The target is an Fe2OG dioxygenase domain-containing protein from Archaea.

Target sequence: MRKNNTISAVEQSPFPHVVVEDFLDDDTLDLVIDALAGLEYSFSESDLFSYWASVKLTDIDHPALNVLREDLGDRSWRKEVTQAFQVSKLSRIDMAAYVYGQGDFLLPHDDQVEDRIIAYSLHLTPDLEELDGGSLDLFEGRKDGTSKLVKSIIPKFNSLNMFEVSETSWHQVSEILTDIQRLTLTGWYHV

Starting binder sequence: MSVDFAHLQRMLRHLMRIFEERFGPGAIPYAELSPAERKENRKILESFKIFLEWQIERFAGGDLEALLDEARALFEKVLEKIR

Folding the sequences together gives this model.
Amino acid sequence: MRKNNTISAVEQSPFPHVVVEDFLDDDTLDLVIDALAGLEYSFSESDLFSYWASVKLTDIDHPALNVLREDLGDRSWRKEVTQAFQVSKLSRIDMAAYVYGQGDFLLPHDDQVEDRIIAYSLHLTPDLEELDGGSLDLFEGRKDGTSKLVKSIIPKFNSLNMFEVSETSWHQVSEILTDIQRLTLTGWYHV
Amino acid sequence: MSVDFAHLQRMLRHLMRIFEERFGPGAIPYAELSPAERKENRKILESFKIFLEWQIERFAGGDLEALLDEARALFEKVLEKIR
């Protein structure tokens, strides 16, 4: 069950983004974390990333995941997201679990794949701190053609991070530096 | 104040290796790539550019400067070779 049903004002710089704290109630959080602990994760690497990913969770019939799928994707919440970001109507979401362990990373990218409109990440690691790495780093393009890191968002337990996907939405997940495991449910809203 | 640069050095060498693999003498020439492959390579180039610019800004004049200068020189050489 969502504990927070509203989105505060979306920050526009460097690109539209928001953090929704205290997203799920405690009982749903506990059930979701238990469900994710039972999944199989495959190591995934390319030139730009290294992390562990689950299969798509859209088709997994599990009580906690079914509740979460509604909490992230029901009509009421999709309308809240649409209004907060002032984007086109959102109808479909995808969802998967991702784990970054020590040395894992996701280099700068803009998420422009297919028809992605809004990116989201629900953070599920209770004690991740700045020294662990794993921040969501937001880049701003400059007029001289360079880019600059202008904001680092330290993952907060039970927070939903969202941003609008565009040609300017360059971001990264910084390398995990300790033995902590950065766990998220991540996906995209589509038209 | 001590910063563990081992992970940063590893990442920089990883990027330089990828540059040699994708854009070096043994790689498929850029002109022979499909439009989709060129788009992917342009996104990879932009990713490396952003990462390098970020590290250069953080560590200018520091212990990693020489390695960052090598990475920048390789990146600029690649850009000139493809356009």

Every complex described here is a model, and every binding outcome is predicted from such models rather than measured.

The first mutant changes S to N at position 47, in the binder's second helix. The serine lies against target L48 and P108 and hydrogen-bonds to the P108 backbone. Computed binding goes down sharply, and the starting binder remains the working design. The mutant cannot be placed reliably on the target, so its contacts are unknown, but the larger amide may not fit where the small hydroxyl does.

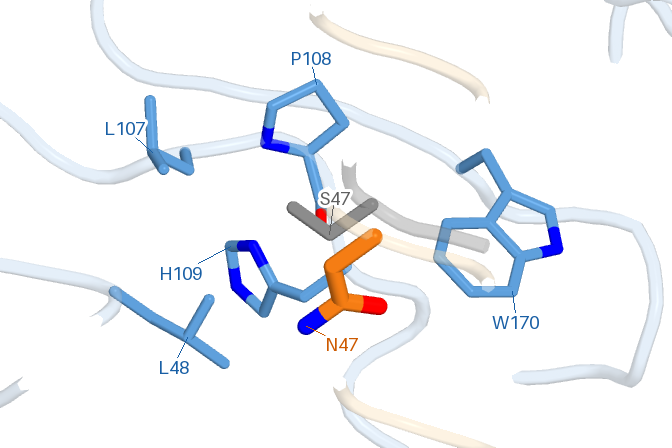
S to N at position 47, with the old side chain gray, the new one orange, and target L48, L107, P108, H109 and W170 blue. These views use one predicted model apiece and draw its polar contacts as dashes; the text goes by what most predictions agree on, which may be fewer bonds.

One helical turn along, F to D at position 51 replaces a ring that rests on target L107 and P108. Predicted binding is far weaker. The aspartate reaches only P108, and other contacts disappear, including the salt bridge from binder K43 to target D110. A carboxylate probably pays heavily to shed water beside this nonpolar patch.

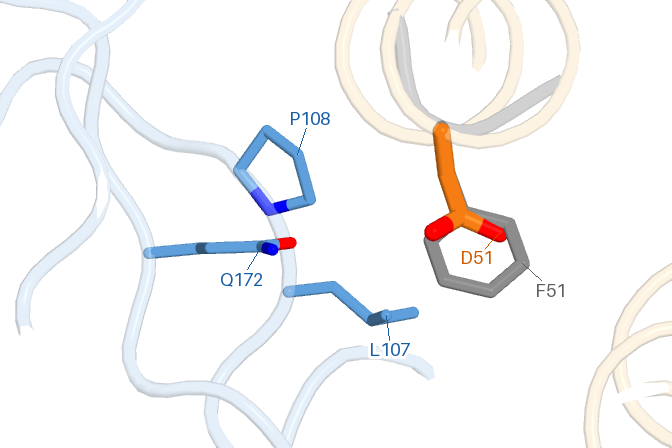
F to D at position 51, with target L107, P108 and Q172.

Next door, I to L at position 50 alters a side chain nestled among target P108, F139, S147 and W170. This mutant comes out behind in the prediction. Leucine meets the same residues, so the contacts do not explain the loss; the site may prefer isoleucine's branching close to the backbone.

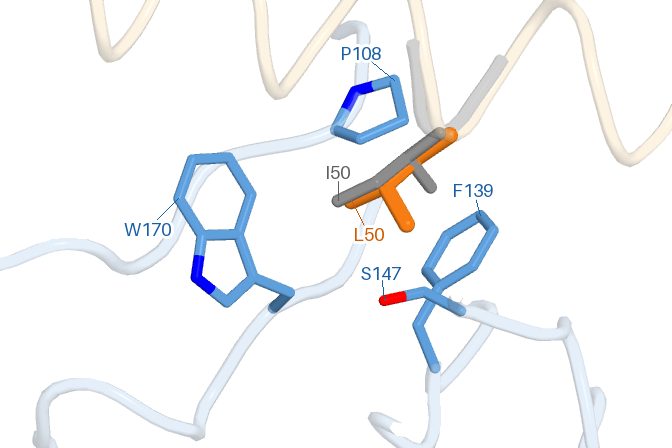
I to L at position 50, with target P108, F139, S147 and W170.

A combined mutant carries L to R at position 15 and R to H at position 22 in the first helix, with K to N at position 43 and F to Y at position 48 in the second. Beforehand, binder L15 grazes target L107, and binder F48 grazes target L48 and L107. Binder R22 and K43 form salt bridges with target D47 and D110, respectively.

The set is computed to be unfavorable, leaving the starting binder in place. R15 lies along target F105 and L107, H22 hydrogen-bonds to target D47, and N43 and Y48 make no lasting contact. Losing the salt bridges is a plausible cause, though no single mutation can be blamed.

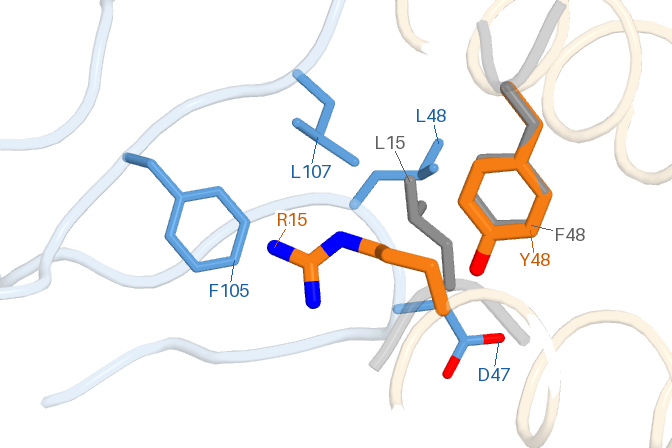
L to R at position 15 and F to Y at position 48, with target D47, L48, F105 and L107.

The leucine that grazes target L107 is next changed alone, L to M at position 15. Computed binding goes up, and this mutant becomes the working design. Methionine settles more fully against L107, perhaps because its longer, flexible nonpolar chain spans the gap more easily.

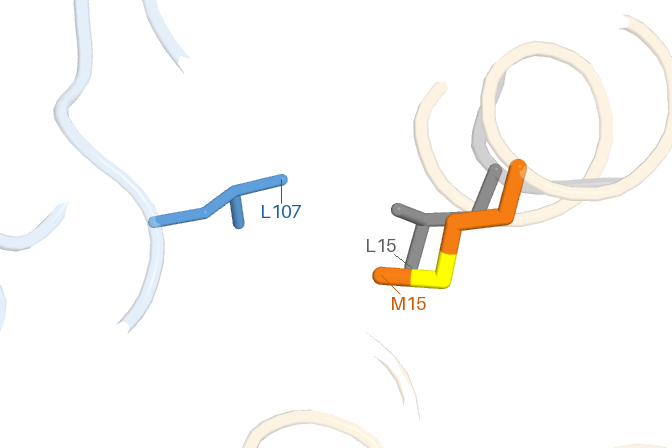
L to M at position 15, with target L107.

In the third helix, F to R at position 75 replaces a residue with no lasting target contact. Predicted binding is stronger, and the mutation joins the working design. The arginine only brushes target T146, while elsewhere binder W54 gains contact with target F139, and binder I44 and F48 draw away from target D47 and L107. These shifts offer no clear explanation, although a charged side chain may suit this peripheral spot better than a hydrophobic ring.

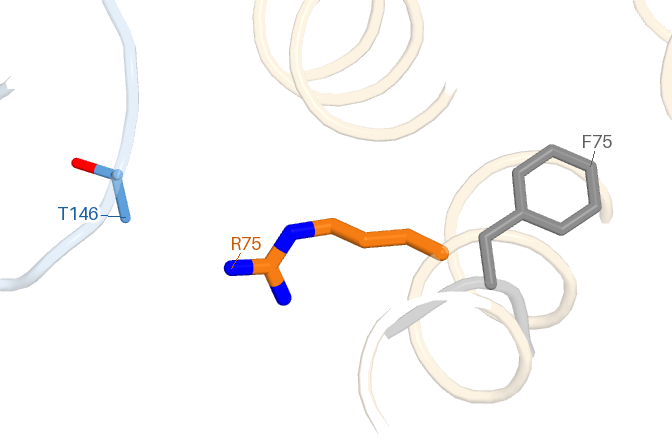
F to R at position 75, with the old binder overlaid on the new pose beside target T146.

Near the end of that helix, I to L at position 82 alters another residue that does not engage the target. Computed binding is essentially unchanged, and the working design keeps isoleucine. Leucine also stays clear of the target, consistent with a neutral exchange of similar side chains.

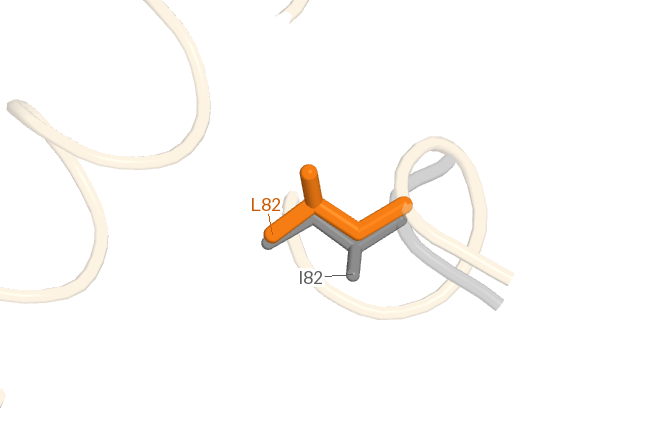
I to L at position 82, with no target residue near enough to show.

Back in the second helix, W to A at position 54 removes a large ring that touches target F139, L149 and Q172. The mutant comes out about level in the prediction and is not retained. Alanine keeps only the F139 contact; binder E57 gains a salt bridge to target K148, while binder K43 loses its own to target D110. The ring's bulk apparently adds little on balance.

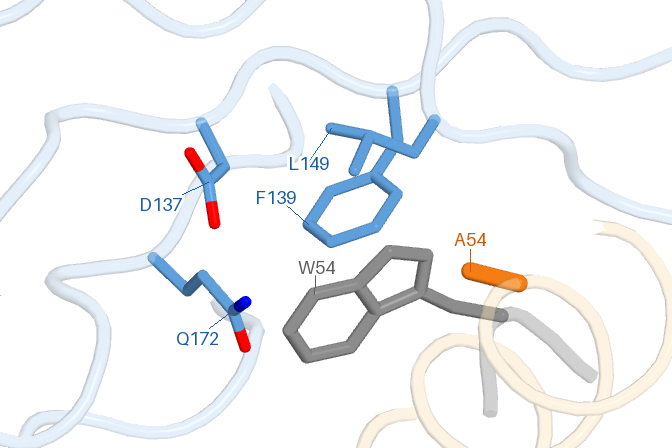
W to A at position 54, with target D137, F139, L149 and Q172.

Another mutant combines M to L at position 15, I to S at position 18, W to Y at position 54 and I to L at position 82. In the working design, M15 by now has no persistent target contact, and neither has I82. I18, in the first helix, leans on target D47, and W54 covers target F139, L149 and Q172.

The combination is computed to be favorable, and all four mutations enter the working design. L15 contacts target L107, S18 hydrogen-bonds to target D47, Y54 keeps target F139 and L149, and L82 stays off the interface. A hydroxyl should suit a carboxylate better than a hydrocarbon does, which makes S18 a plausible contributor, but no mutant isolates its effect.

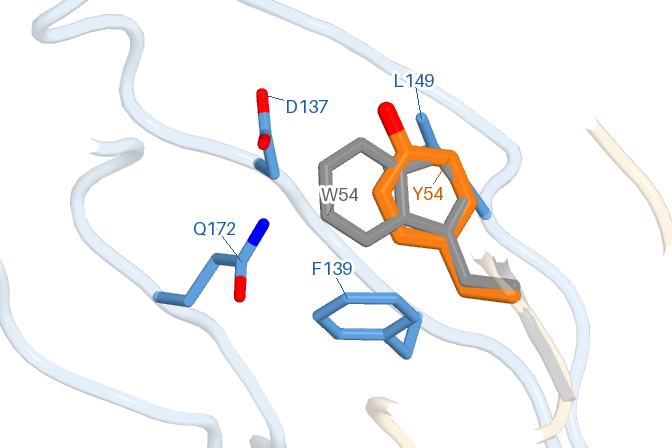
W to Y at position 54, with target D137, F139, L149 and Q172.

The mutation Y to Q at position 54 then exchanges the ring on target F139 and L149 for a flexible amide. Predicted binding hardly moves, so tyrosine stays. Glutamine reaches the same residues, which suggests, as alanine does, that this position need not be aromatic.

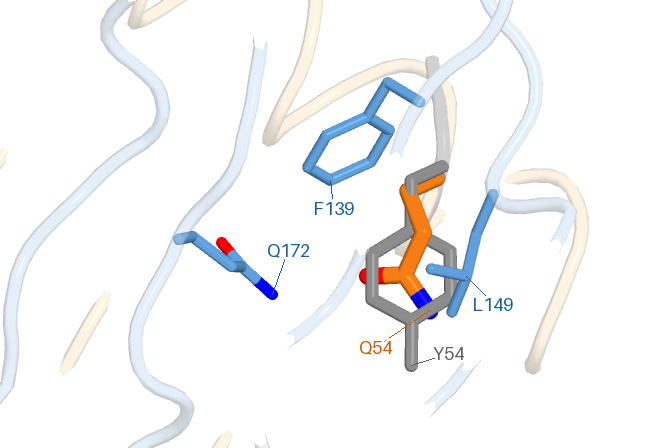
Y to Q at position 54, with target F139, L149 and Q172.

In a binder loop, E to S at position 32 removes a charge that has no regular partner on the target. The mutation is computed to be neutral and is left out. Serine finds no partner either, so the position probably matters little to recognition.

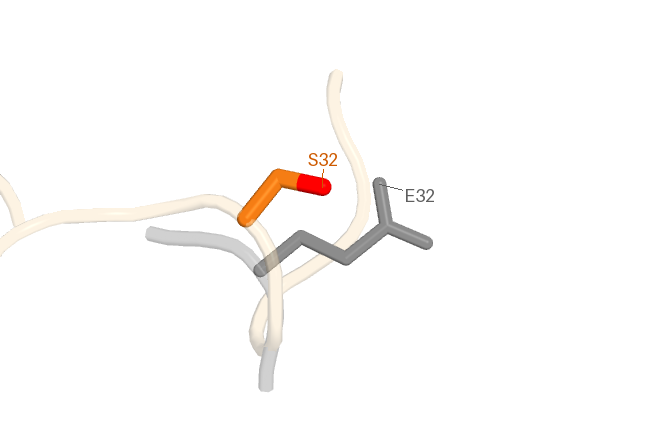
E to S at position 32, with no target residue near enough to show.

In the second helix, K to L at position 49 replaces a lysine that hydrogen-bonds to the backbone of target G145. Computed binding holds about steady, and the working design is unchanged. Leucine gives up the bond without forming a stable contact of its own. The bond may be worth little because water can satisfy the same groups.

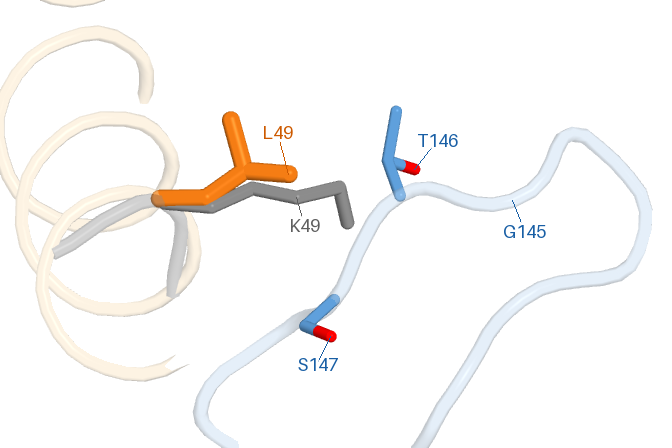
K to L at position 49, with target G145, T146 and S147.

With L to V at position 15, the side chain resting on target L107 becomes shorter. The prediction puts this mutant roughly even with the working design, which keeps leucine. Valine only skims L107, and binder M11 loses touch with that residue too. Close packing from position 15 thus seems optional in this background.

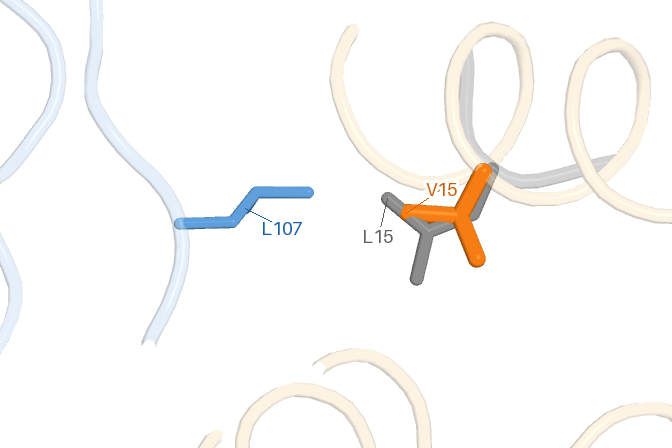
L to V at position 15, with target L107.

The ring lying on target L107 and P108 is replaced again, by F to I at position 51. Predicted binding is about the same, and phenylalanine is retained. Isoleucine covers both residues, although binder M11 and L15 lose some contacts. Set beside the aspartate mutant, this suggests that the patch needs nonpolar cover, whether aromatic or aliphatic.

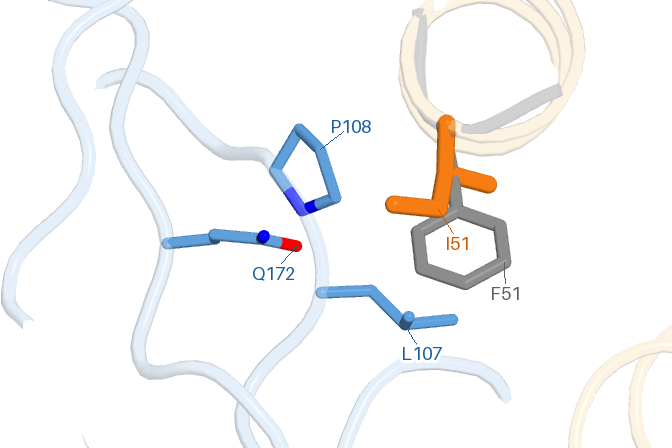
F to I at position 51, with target L107, P108 and Q172.

The mutation K to Y at position 49 puts a ring in place of the lysine bonded to the target G145 backbone. It comes out neither ahead nor behind in the prediction and is not adopted. Tyrosine lightly touches target G145 and T146. Binder E53 loses its hold on target T146 and S147, and binder E57 its salt bridge to target R142, while binder K43 gains contact with target W170. This polar edge of the interface appears to tolerate rearrangement.

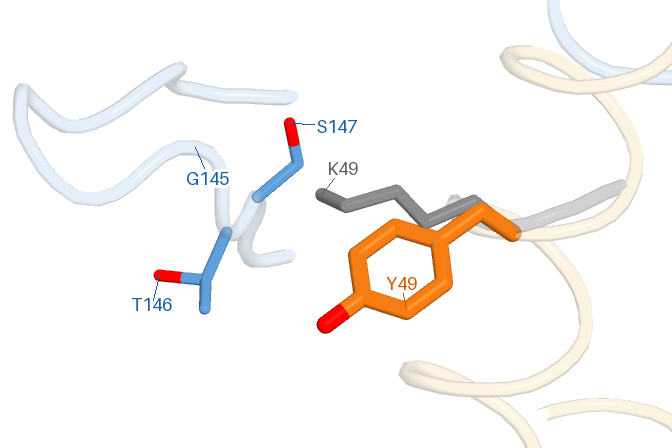
K to Y at position 49, with target G145, T146 and S147.

A further mutant joins F to E at position 5, H to Q at position 7 and E to R at position 20, all in the first helix, with P to E at position 35 in the second. Of the old residues only H7 engages the target, hydrogen-bonding to E175 and lying against it and L177.

Computed binding shows little change, and the working design stands. Q7 preserves the hydrogen bond and the L177 contact, and the other new residues remain off the interface. Binder M11 and L15 lose contact with target E175 and L107, respectively. Glutamine plausibly stands in for histidine, though opposing effects within the set could cancel.

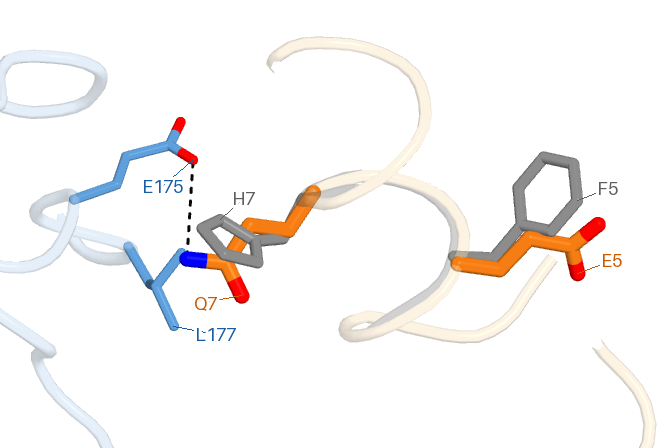
H to Q at position 7 and F to E at position 5, with target E175 and L177.

The best design overall is the working design that carries I to S at position 18, W to Y at position 54, F to R at position 75 and I to L at position 82, with position 15 back at leucine. Its predicted binding is far stronger than that of the starting binder, and its interface is modeled with confidence.

Final binder sequence: MSVDFAHLQRMLRHLMRSFEERFGPGAIPYAELSPAERKENRKILESFKIFLEYQIERFAGGDLEALLDEARALREKVLEKLR

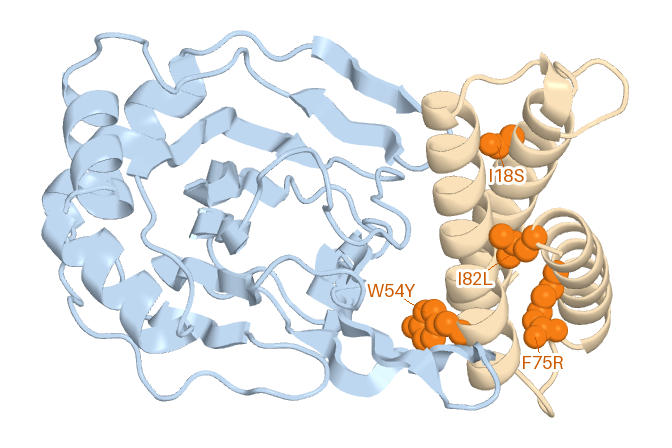
The whole final complex, with the target pale blue, the binder pale orange and side chains that differ from the start as orange spheres.

The predictions favor a binder whose second helix fits closely around target P108. That means a small hydrogen-bonding serine at position 47, isoleucine at position 50 against target F139 and W170, and a nonpolar residue such as phenylalanine or isoleucine at position 51 over target L107. They disfavor asparagine at 47 and aspartate at 51 strongly, and leucine at 50 plainly.

Around this core, the favored design sets nonpolar M11 and L15 against the patch formed by target F105 and L107. It meets the target's acidic groups with basic or hydrogen-bonding side chains: H7 and R10 for E175, S18 and R22 for D47, and K43 for D110. Giving up the charges at 22 and 43 together looks best avoided, though the evidence there, as for S18, comes from combined mutations. Arginine is preferred to phenylalanine at position 75, while binder positions 32, 49, 54 and 82 accept the single substitutions tried with little change in predicted binding.